Side chain replacements in a minibinder against a cold shock domain protein

The target is a protein containing a cold shock domain (CSD), a small fold known for binding single-stranded nucleic acids. The site is a face of beta strands with exposed aromatic rings, bordered by charged loops.

Target sequence: MAETGIVKFFNTDKGFGFIKPDNGGADIFVHISAVQASGLQGLSENQKVSYDTEPDRRGKGPKAVNLHIDG

Starting sequence of the 89-residue helical binder: SKKLKEKLRKKANKKEAKRLYKKFSKKSEKKQTRVFYITMKRAKRKVGLYPSASTQRAMLNRLQNDTEEEFVSIVEYMLDKGFNMSLFN

A model of the two together, with the target as the first chain:
Amino acid sequence: MAETGIVKFFNTDKGFGFIKPDNGGADIFVHISAVQASGLQGLSENQKVSYDTEPDRRGKGPKAVNLHIDG
Amino acid sequence: SKKLKEKLRKKANKKEAKRLYKKFSKKSEKKQTRVFYITMKRAKRKVGLYPSASTQRAMLNRLQNDTEEEFVSIVEYMLDKGFNMSLFN
């Protein structure tokens, strides 16, 4: 089931950012590779997005995949 | 020129981030945590865009994930923002 959130920041040059989930909880990491695989060139601060979470294999925290810009 | 200096600084920061990855990844999880949060505390009011506590936790989690590409991305950002990364050695 897709989750929604607001981009806290995204640095295209460094290739990463964080999303604040709408339902609360820990910030969600997003790497530019997942953004580009979703057909997007980048994200912007305060953008509303929907995304799936992929559990990290080391269990340190989820990351966002399959991103779509809401709006 | 400013453009050349910025390009050289970015190249140097990426090289430094890769070097720090090797050093940081050898530390225990407890030491990694201590190093990161002391680095954050020292940076408070010294950097323009200081991350919130929730962002700091998420950054540390990714730095501890032992993925060089993610580590380098985050540390390049920190170097660019003026964080003192000396404890990562």
């Amino acid at each position: 089931m897709a989750e929604t959130g607001i981009v806290k920041f995204f640095n295209t040059d460094k290739g990463f950012g964080f999303i604040k989930p709408d339902n609360g909880g820990a910030d969600i990491f997003v790497h530019i590779s997942a953004v580009q695989a979703s057909g997007l060139q980048g994200l912007s601060e305060n953008q509303k997005v929907s995304y799936d979470t992929e559990p990290d294999r080391r269990g340190k925290g989820p990351k966002a995949v399959n991103l779509h810009i809401d709006g | 020129s400013k453009k050349l200096k910025e390009k050289l600084r970015k190249k140097a920061n990426k090289k430094e981030a890769k070097r720090l990855y090797k050093k940081f990844s050898k530390k225990s999880e407890k030491k990694q945590t201590r190093v990161f949060y002391i680095t954050m505390k020292r940076a408070k009011r010294k950097v323009g865009l200081y991350p919130s506590a929730s962002t700091q936790r998420a950054m540390l989690n990714r730095l501890q994930n032992d993925t060089e590409e993610e580590f380098v991305s985050i540390v390049e950002y920190m170097l660019d923002k003026g964080f003192n990364m000396s404890l990562f050695n």

The target's strands present F9, F16, F18, F29 and H31, along with K8, N11 and K63, while its loops supply D13, K14, D27, D56 and K60. All structures and binding outcomes here come from computational prediction, not measurement. Each mutant is made from and compared with the parent, the best design so far.

What happens with T55D and E70T, when binder T55 hydrogen-bonds to target K8 and D27 and rests on F18, and binder E70 lies against target F29? The mutant is predicted to bind far worse, with no reliable placement on the target. A carboxylate beside target D27 may be repelled, though either replacement could be responsible.

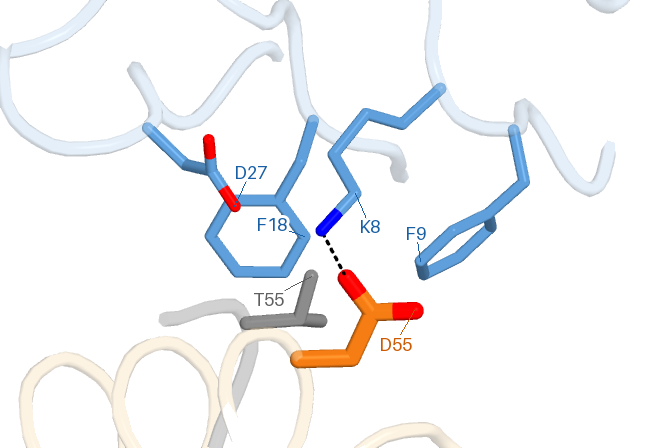
T55D near target K8, F18 and D27, with the old side chain gray, the new one orange and target residues blue. Each close-up shows one of several predicted models, with close polar atoms joined by dashes; the description keeps to bonds found in a majority of the models.

What about S25K and S73A? Binder S25 has no lasting contact, while S73 touches target F16 and bonds to the target's K14 backbone. Predicted binding is far worse, and no dependable complex forms. The contacts do not settle which replacement is at fault.

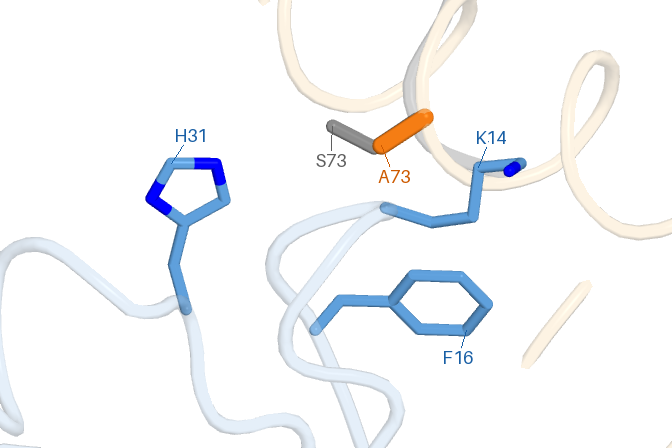
S73A, laid onto the parent's pose, beside target K14, F16 and H31.

Binder S52 hydrogen-bonds to target K8, and binder E76 leans on target K14. How do S52D and E76S fare? This mutant is predicted to bind better and becomes the parent. D52 forms a salt bridge with target K8, while S76 still meets target K14. The new charge pair plausibly outweighs both the nearness of target D27 and the loss of binder S54's bond to K8.

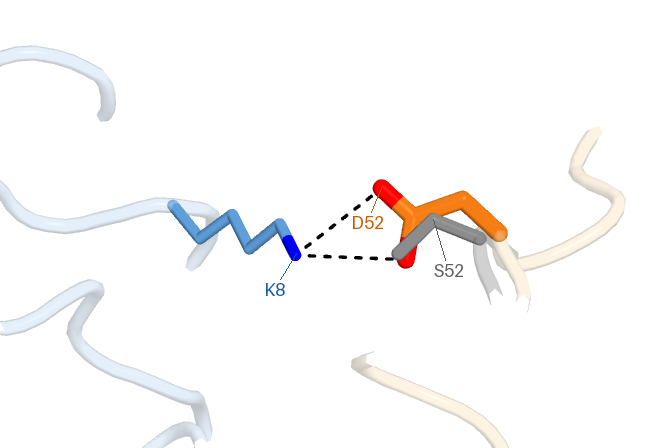
S52D beside target K8.

What follows from R62A and D66G? Binder R62 touches target F29 and K63 and bonds to the G61 backbone, while binder D66 has no steady partner. The prediction is better binding, and both replacements are carried forward. A62 keeps the contact with target F29, and binder S54 gains a bond to the target's D27 backbone. Removing a positive charge beside target K63 may help, as may a flexible glycine in the loop.

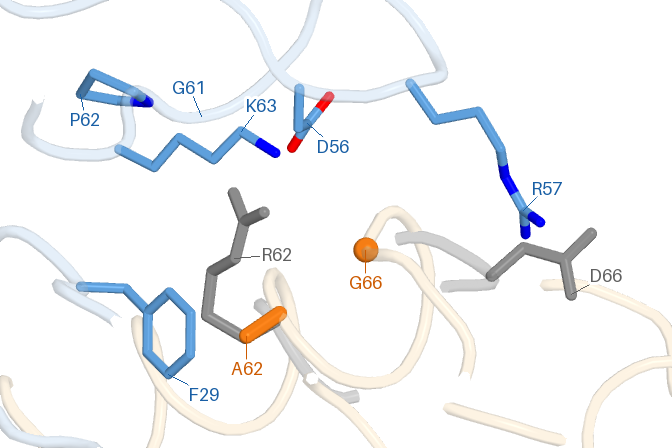
R62A and D66G, with target F29, D56, G61 and K63.

Neither K14 nor P51 of the binder holds a steady target contact, so what do K14V and P51F do? They are predicted to improve binding, and both join the parent. F51 settles against target F9, while V14 only grazes target K14. Pairing two aromatic rings, which buries nonpolar surface, is the likelier explanation.

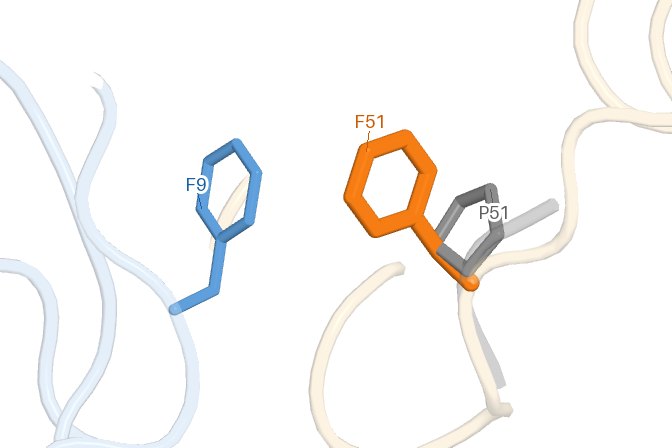
P51F beside target F9.

In helix 3, binder S54 hydrogen-bonds to target D27, and binder A58 sits against target F18 and D27. What comes of S54V and A58N? Modelled binding is far worse. N58 bonds to the target's D27 backbone, but V54 offers only packing, and binder T55 loses its backbone bond to D27. Disruption of this polar network probably matters.

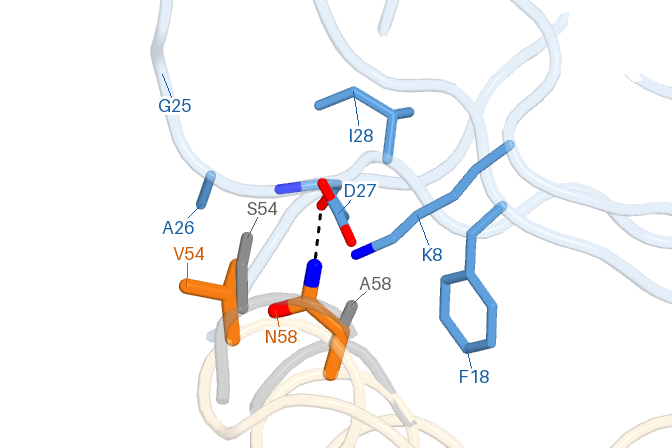
S54V and A58N, with target F18, A26 and D27.

How does helix 4 take E69L and Y77E, given that E69 touches target H31 and Y77 spans target F9, N11, K14 and F16? The mutant is predicted to bind far worse and cannot be placed with confidence. Trading a broad ring for a charge beside two phenylalanines is a likely cause.

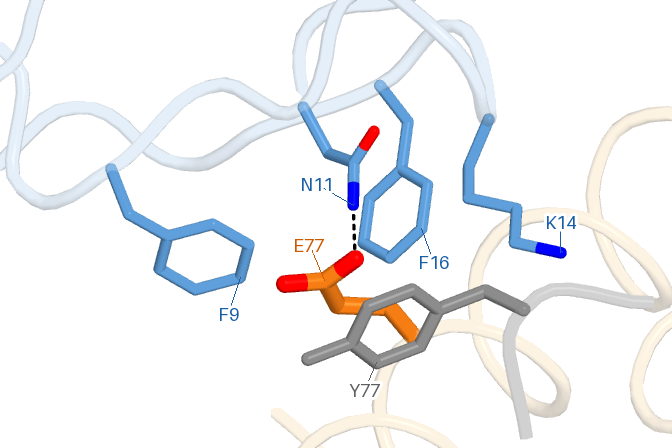
Y77E among target F9, N11, K14 and F16.

Binder V14 brushes target K14, and binder V35 has no regular contact. What of V14K and V35A? Predicted binding is about the same, and the parent stays. Neither new residue engages the target. Since restoring the lysine seems to cost little, F51 probably supplied the earlier gain.

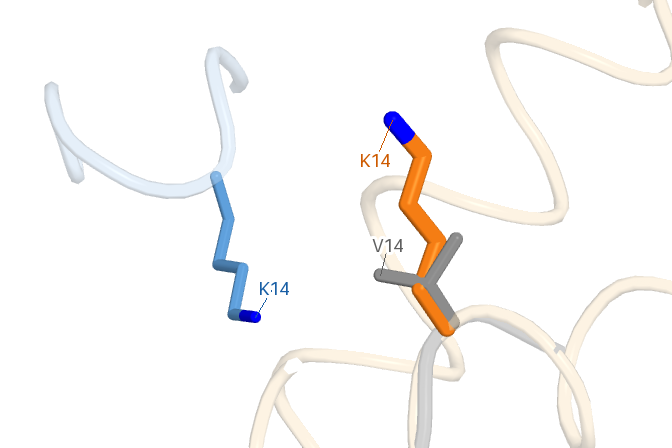
Binder V14K near the target's K14.

What if T55H and E70Y bring in rings? T55 bonds to target K8 and D27, while E70 now touches target F29 and H31 and pairs with K63. Binding is expected to be far worse. H55 meets target F9 and F18, and Y70 meets target F29, H31 and K63, but the hydrogen bonds and salt bridge vanish. Packing apparently cannot substitute for them.

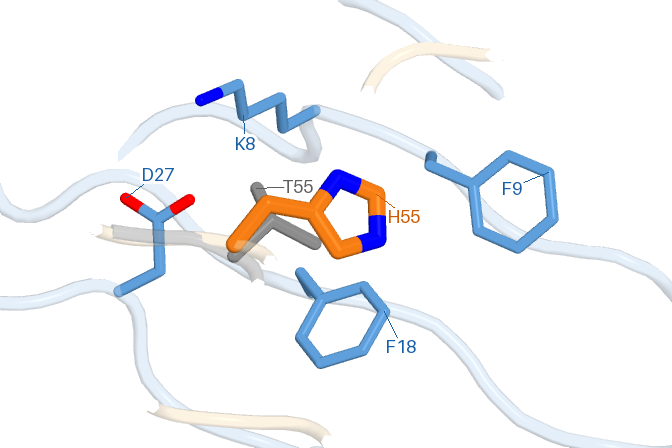
T55H among target K8, F9, F18 and D27.

Binder E29 forms a salt bridge with target K60, and binder A58 lies against target F18 and D27. Where do E29R and A58K lead? The mutant is predicted to bind worse. K58 adds a bond to the target's G61 backbone, but R29 loses the bridge and sits near target R58. Charge repulsion or extra bulk at binder position 58 could explain the decline.

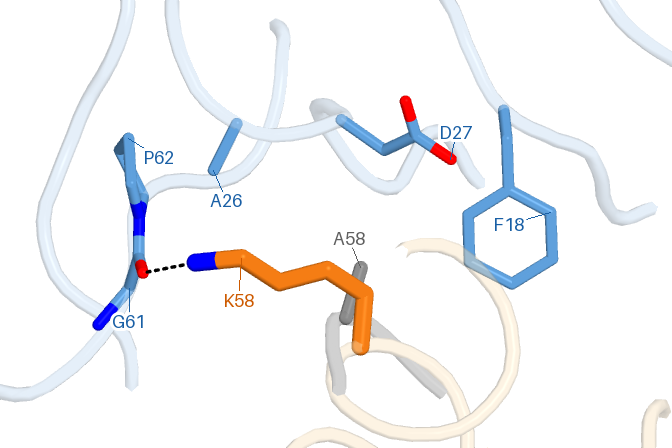
A58K with target F18, D27 and G61.

What do K10T and T55I do, when K10 pairs with target D13 and T55 bonds to target K8 and D27? Computed binding is far worse. T10 merely skims target K14, I55 lies on target F9 and F18, and binder E29 loses its salt bridge. Isoleucine branches like threonine but lacks the hydroxyl, so lost polar contacts are a plausible cause.

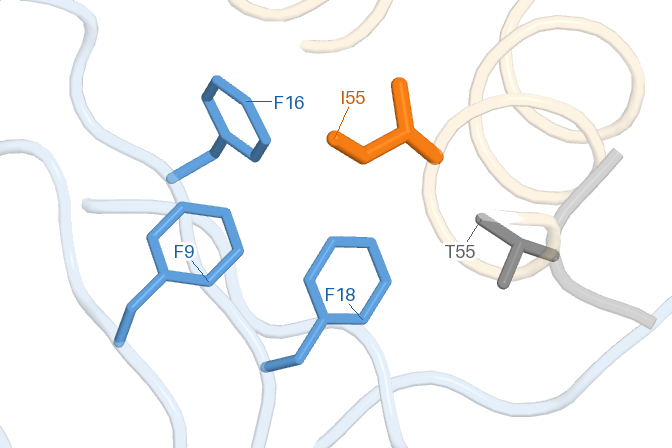
T55I, with the parent laid onto the new pose, near target F9, F16 and F18.

Binder M59 rests on target F18, and binder E69 on target H31. How do M59Q and E69Y compare? They give far worse predicted binding and no trustworthy arrangement of the chains. A polar amide may cover F18 poorly, although the tyrosine's part is not separated.

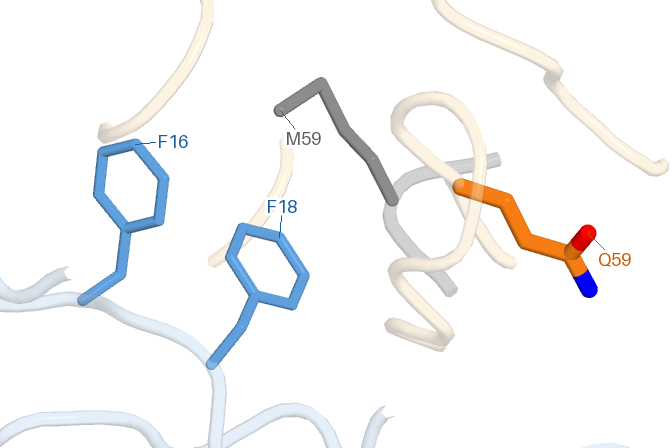
M59Q, laid onto the parent's pose, beside target F16 and F18.

And A62S with Y77H, where A62 touches target F29 and Y77 covers target F9, N11, K14 and F16? This pair is predicted to bind far worse. S62 still meets target F29, while H77 bonds to target N11 but no longer reaches F9. More polar side chains likely suit these aromatic patches less well.

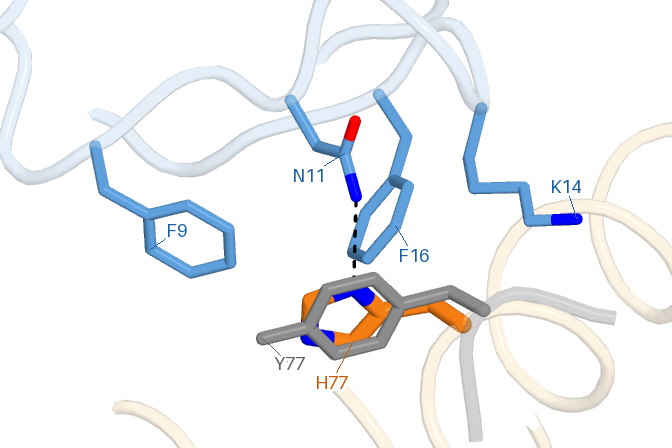
Y77H among target F9, N11, K14 and F16.

Binder N61 touches target G61, while binder S73 bonds to target H31 and the K14 backbone. What results from N61A and S73A? Predicted binding is essentially unchanged, so the parent is kept. A61 hardly reaches target G61, and A73 retains only the contact with target F16. The serine's bonds look dispensable here, so the earlier loss with S73A may reflect S25K or the different parent.

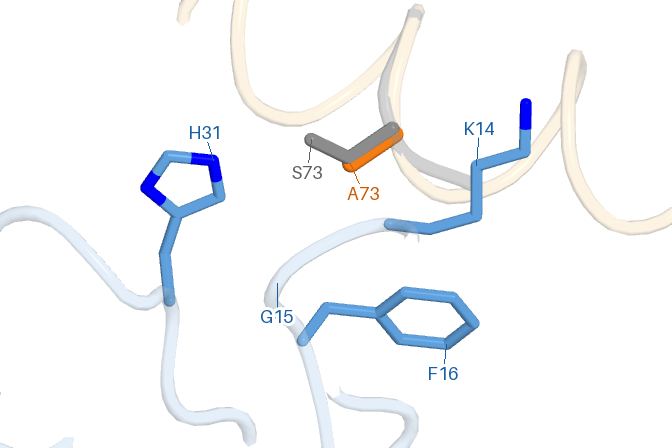
S73A beside target K14, F16 and H31.

What happens when K10N and T55L replace the binder's partners for target D13 and for target K8 and D27, respectively? The mutant is expected to bind far worse. The binder shifts, L55 lands on target F16 and F18, and the salt bridges to target D13 and K60 disappear. Again, nonpolar contact seems a poor exchange for polar bonds.

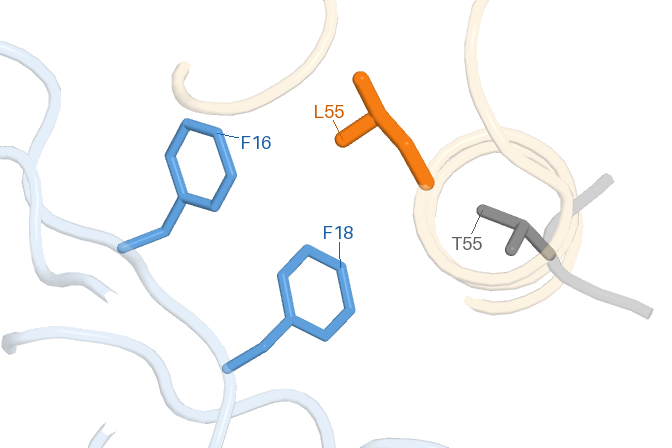
T55L, with the parent laid onto the new pose, near target F16 and F18.

Binder A58 adjoins target F18 and D27, and binder I74 lies across target F16 and F29. What is the effect of A58K and I74E? Binding is far worse in the prediction, which finds no convincing complex. Burying a carboxylate against two phenylalanines is probably costly, and the lysine may add to the cost.

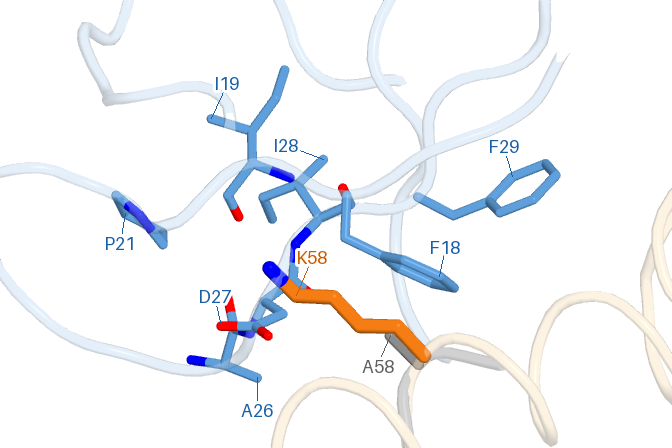
A58K, laid onto the parent's pose, near target F18, D27 and F29.

How about F51Y and E70K, with F51 on target F9 and E70 paired with target K63? The mutant is predicted to bind far worse. Y51 keeps its contact, but K70 pairs with target D56 instead, and binder T55 and A62 lose their packing on target F18 and F29. The charge reversal seems the likelier cause.

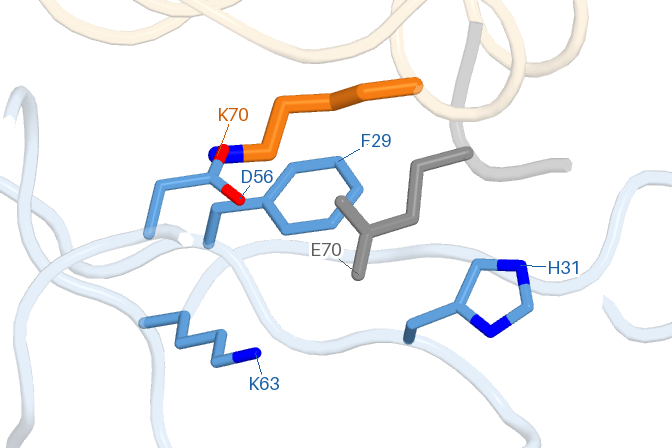
E70K among target F29, H31, D56 and K63.

The best design overall carries K14V, P51F, S52D, R62A, D66G and E76S. Its interface is modelled with confidence, and it is predicted to bind far better than the start.

Final sequence: SKKLKEKLRKKANVKEAKRLYKKFSKKSEKKQTRVFYITMKRAKRKVGLYFDASTQRAMLNALQNGTEEEFVSIVSYMLDKGFNMSLFN

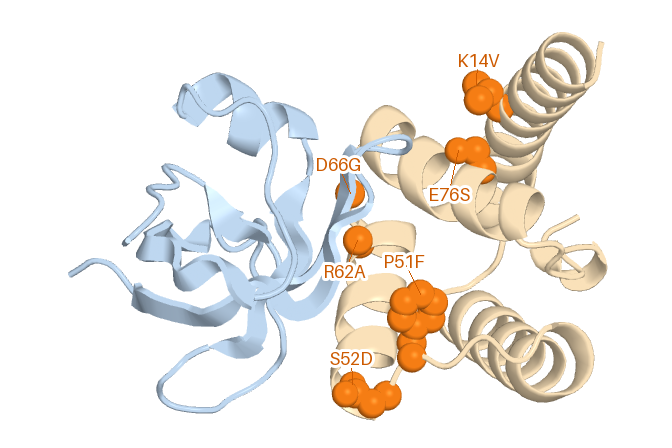
The final complex, with the target pale blue, the binder pale orange and side chains that differ from the start as orange spheres.

Because the replacements come in pairs, the needs of single positions remain inferences. The predictions favor a binder that covers the target's phenylalanines with nonpolar surface: aromatic F51 and Y77 over target F9, I74 across target F16 and F29, M59 on target F18, and small alanines at binder positions 58 and 62. Beside this patch, they favor the short hydroxyl side chains of binder S54 and T55, bonded to target D27.

Around the rim, they favor complementary charges, with binder D52, E70, E29 and K10 facing target K8, K63, K60 and D13, respectively. Binder positions 14, 35, 61 and 73 appear more tolerant. The changes to avoid are replacing T55, enlarging position 58, putting positive charges near target R58 or K63, and making the side chains that cover the phenylalanines more polar.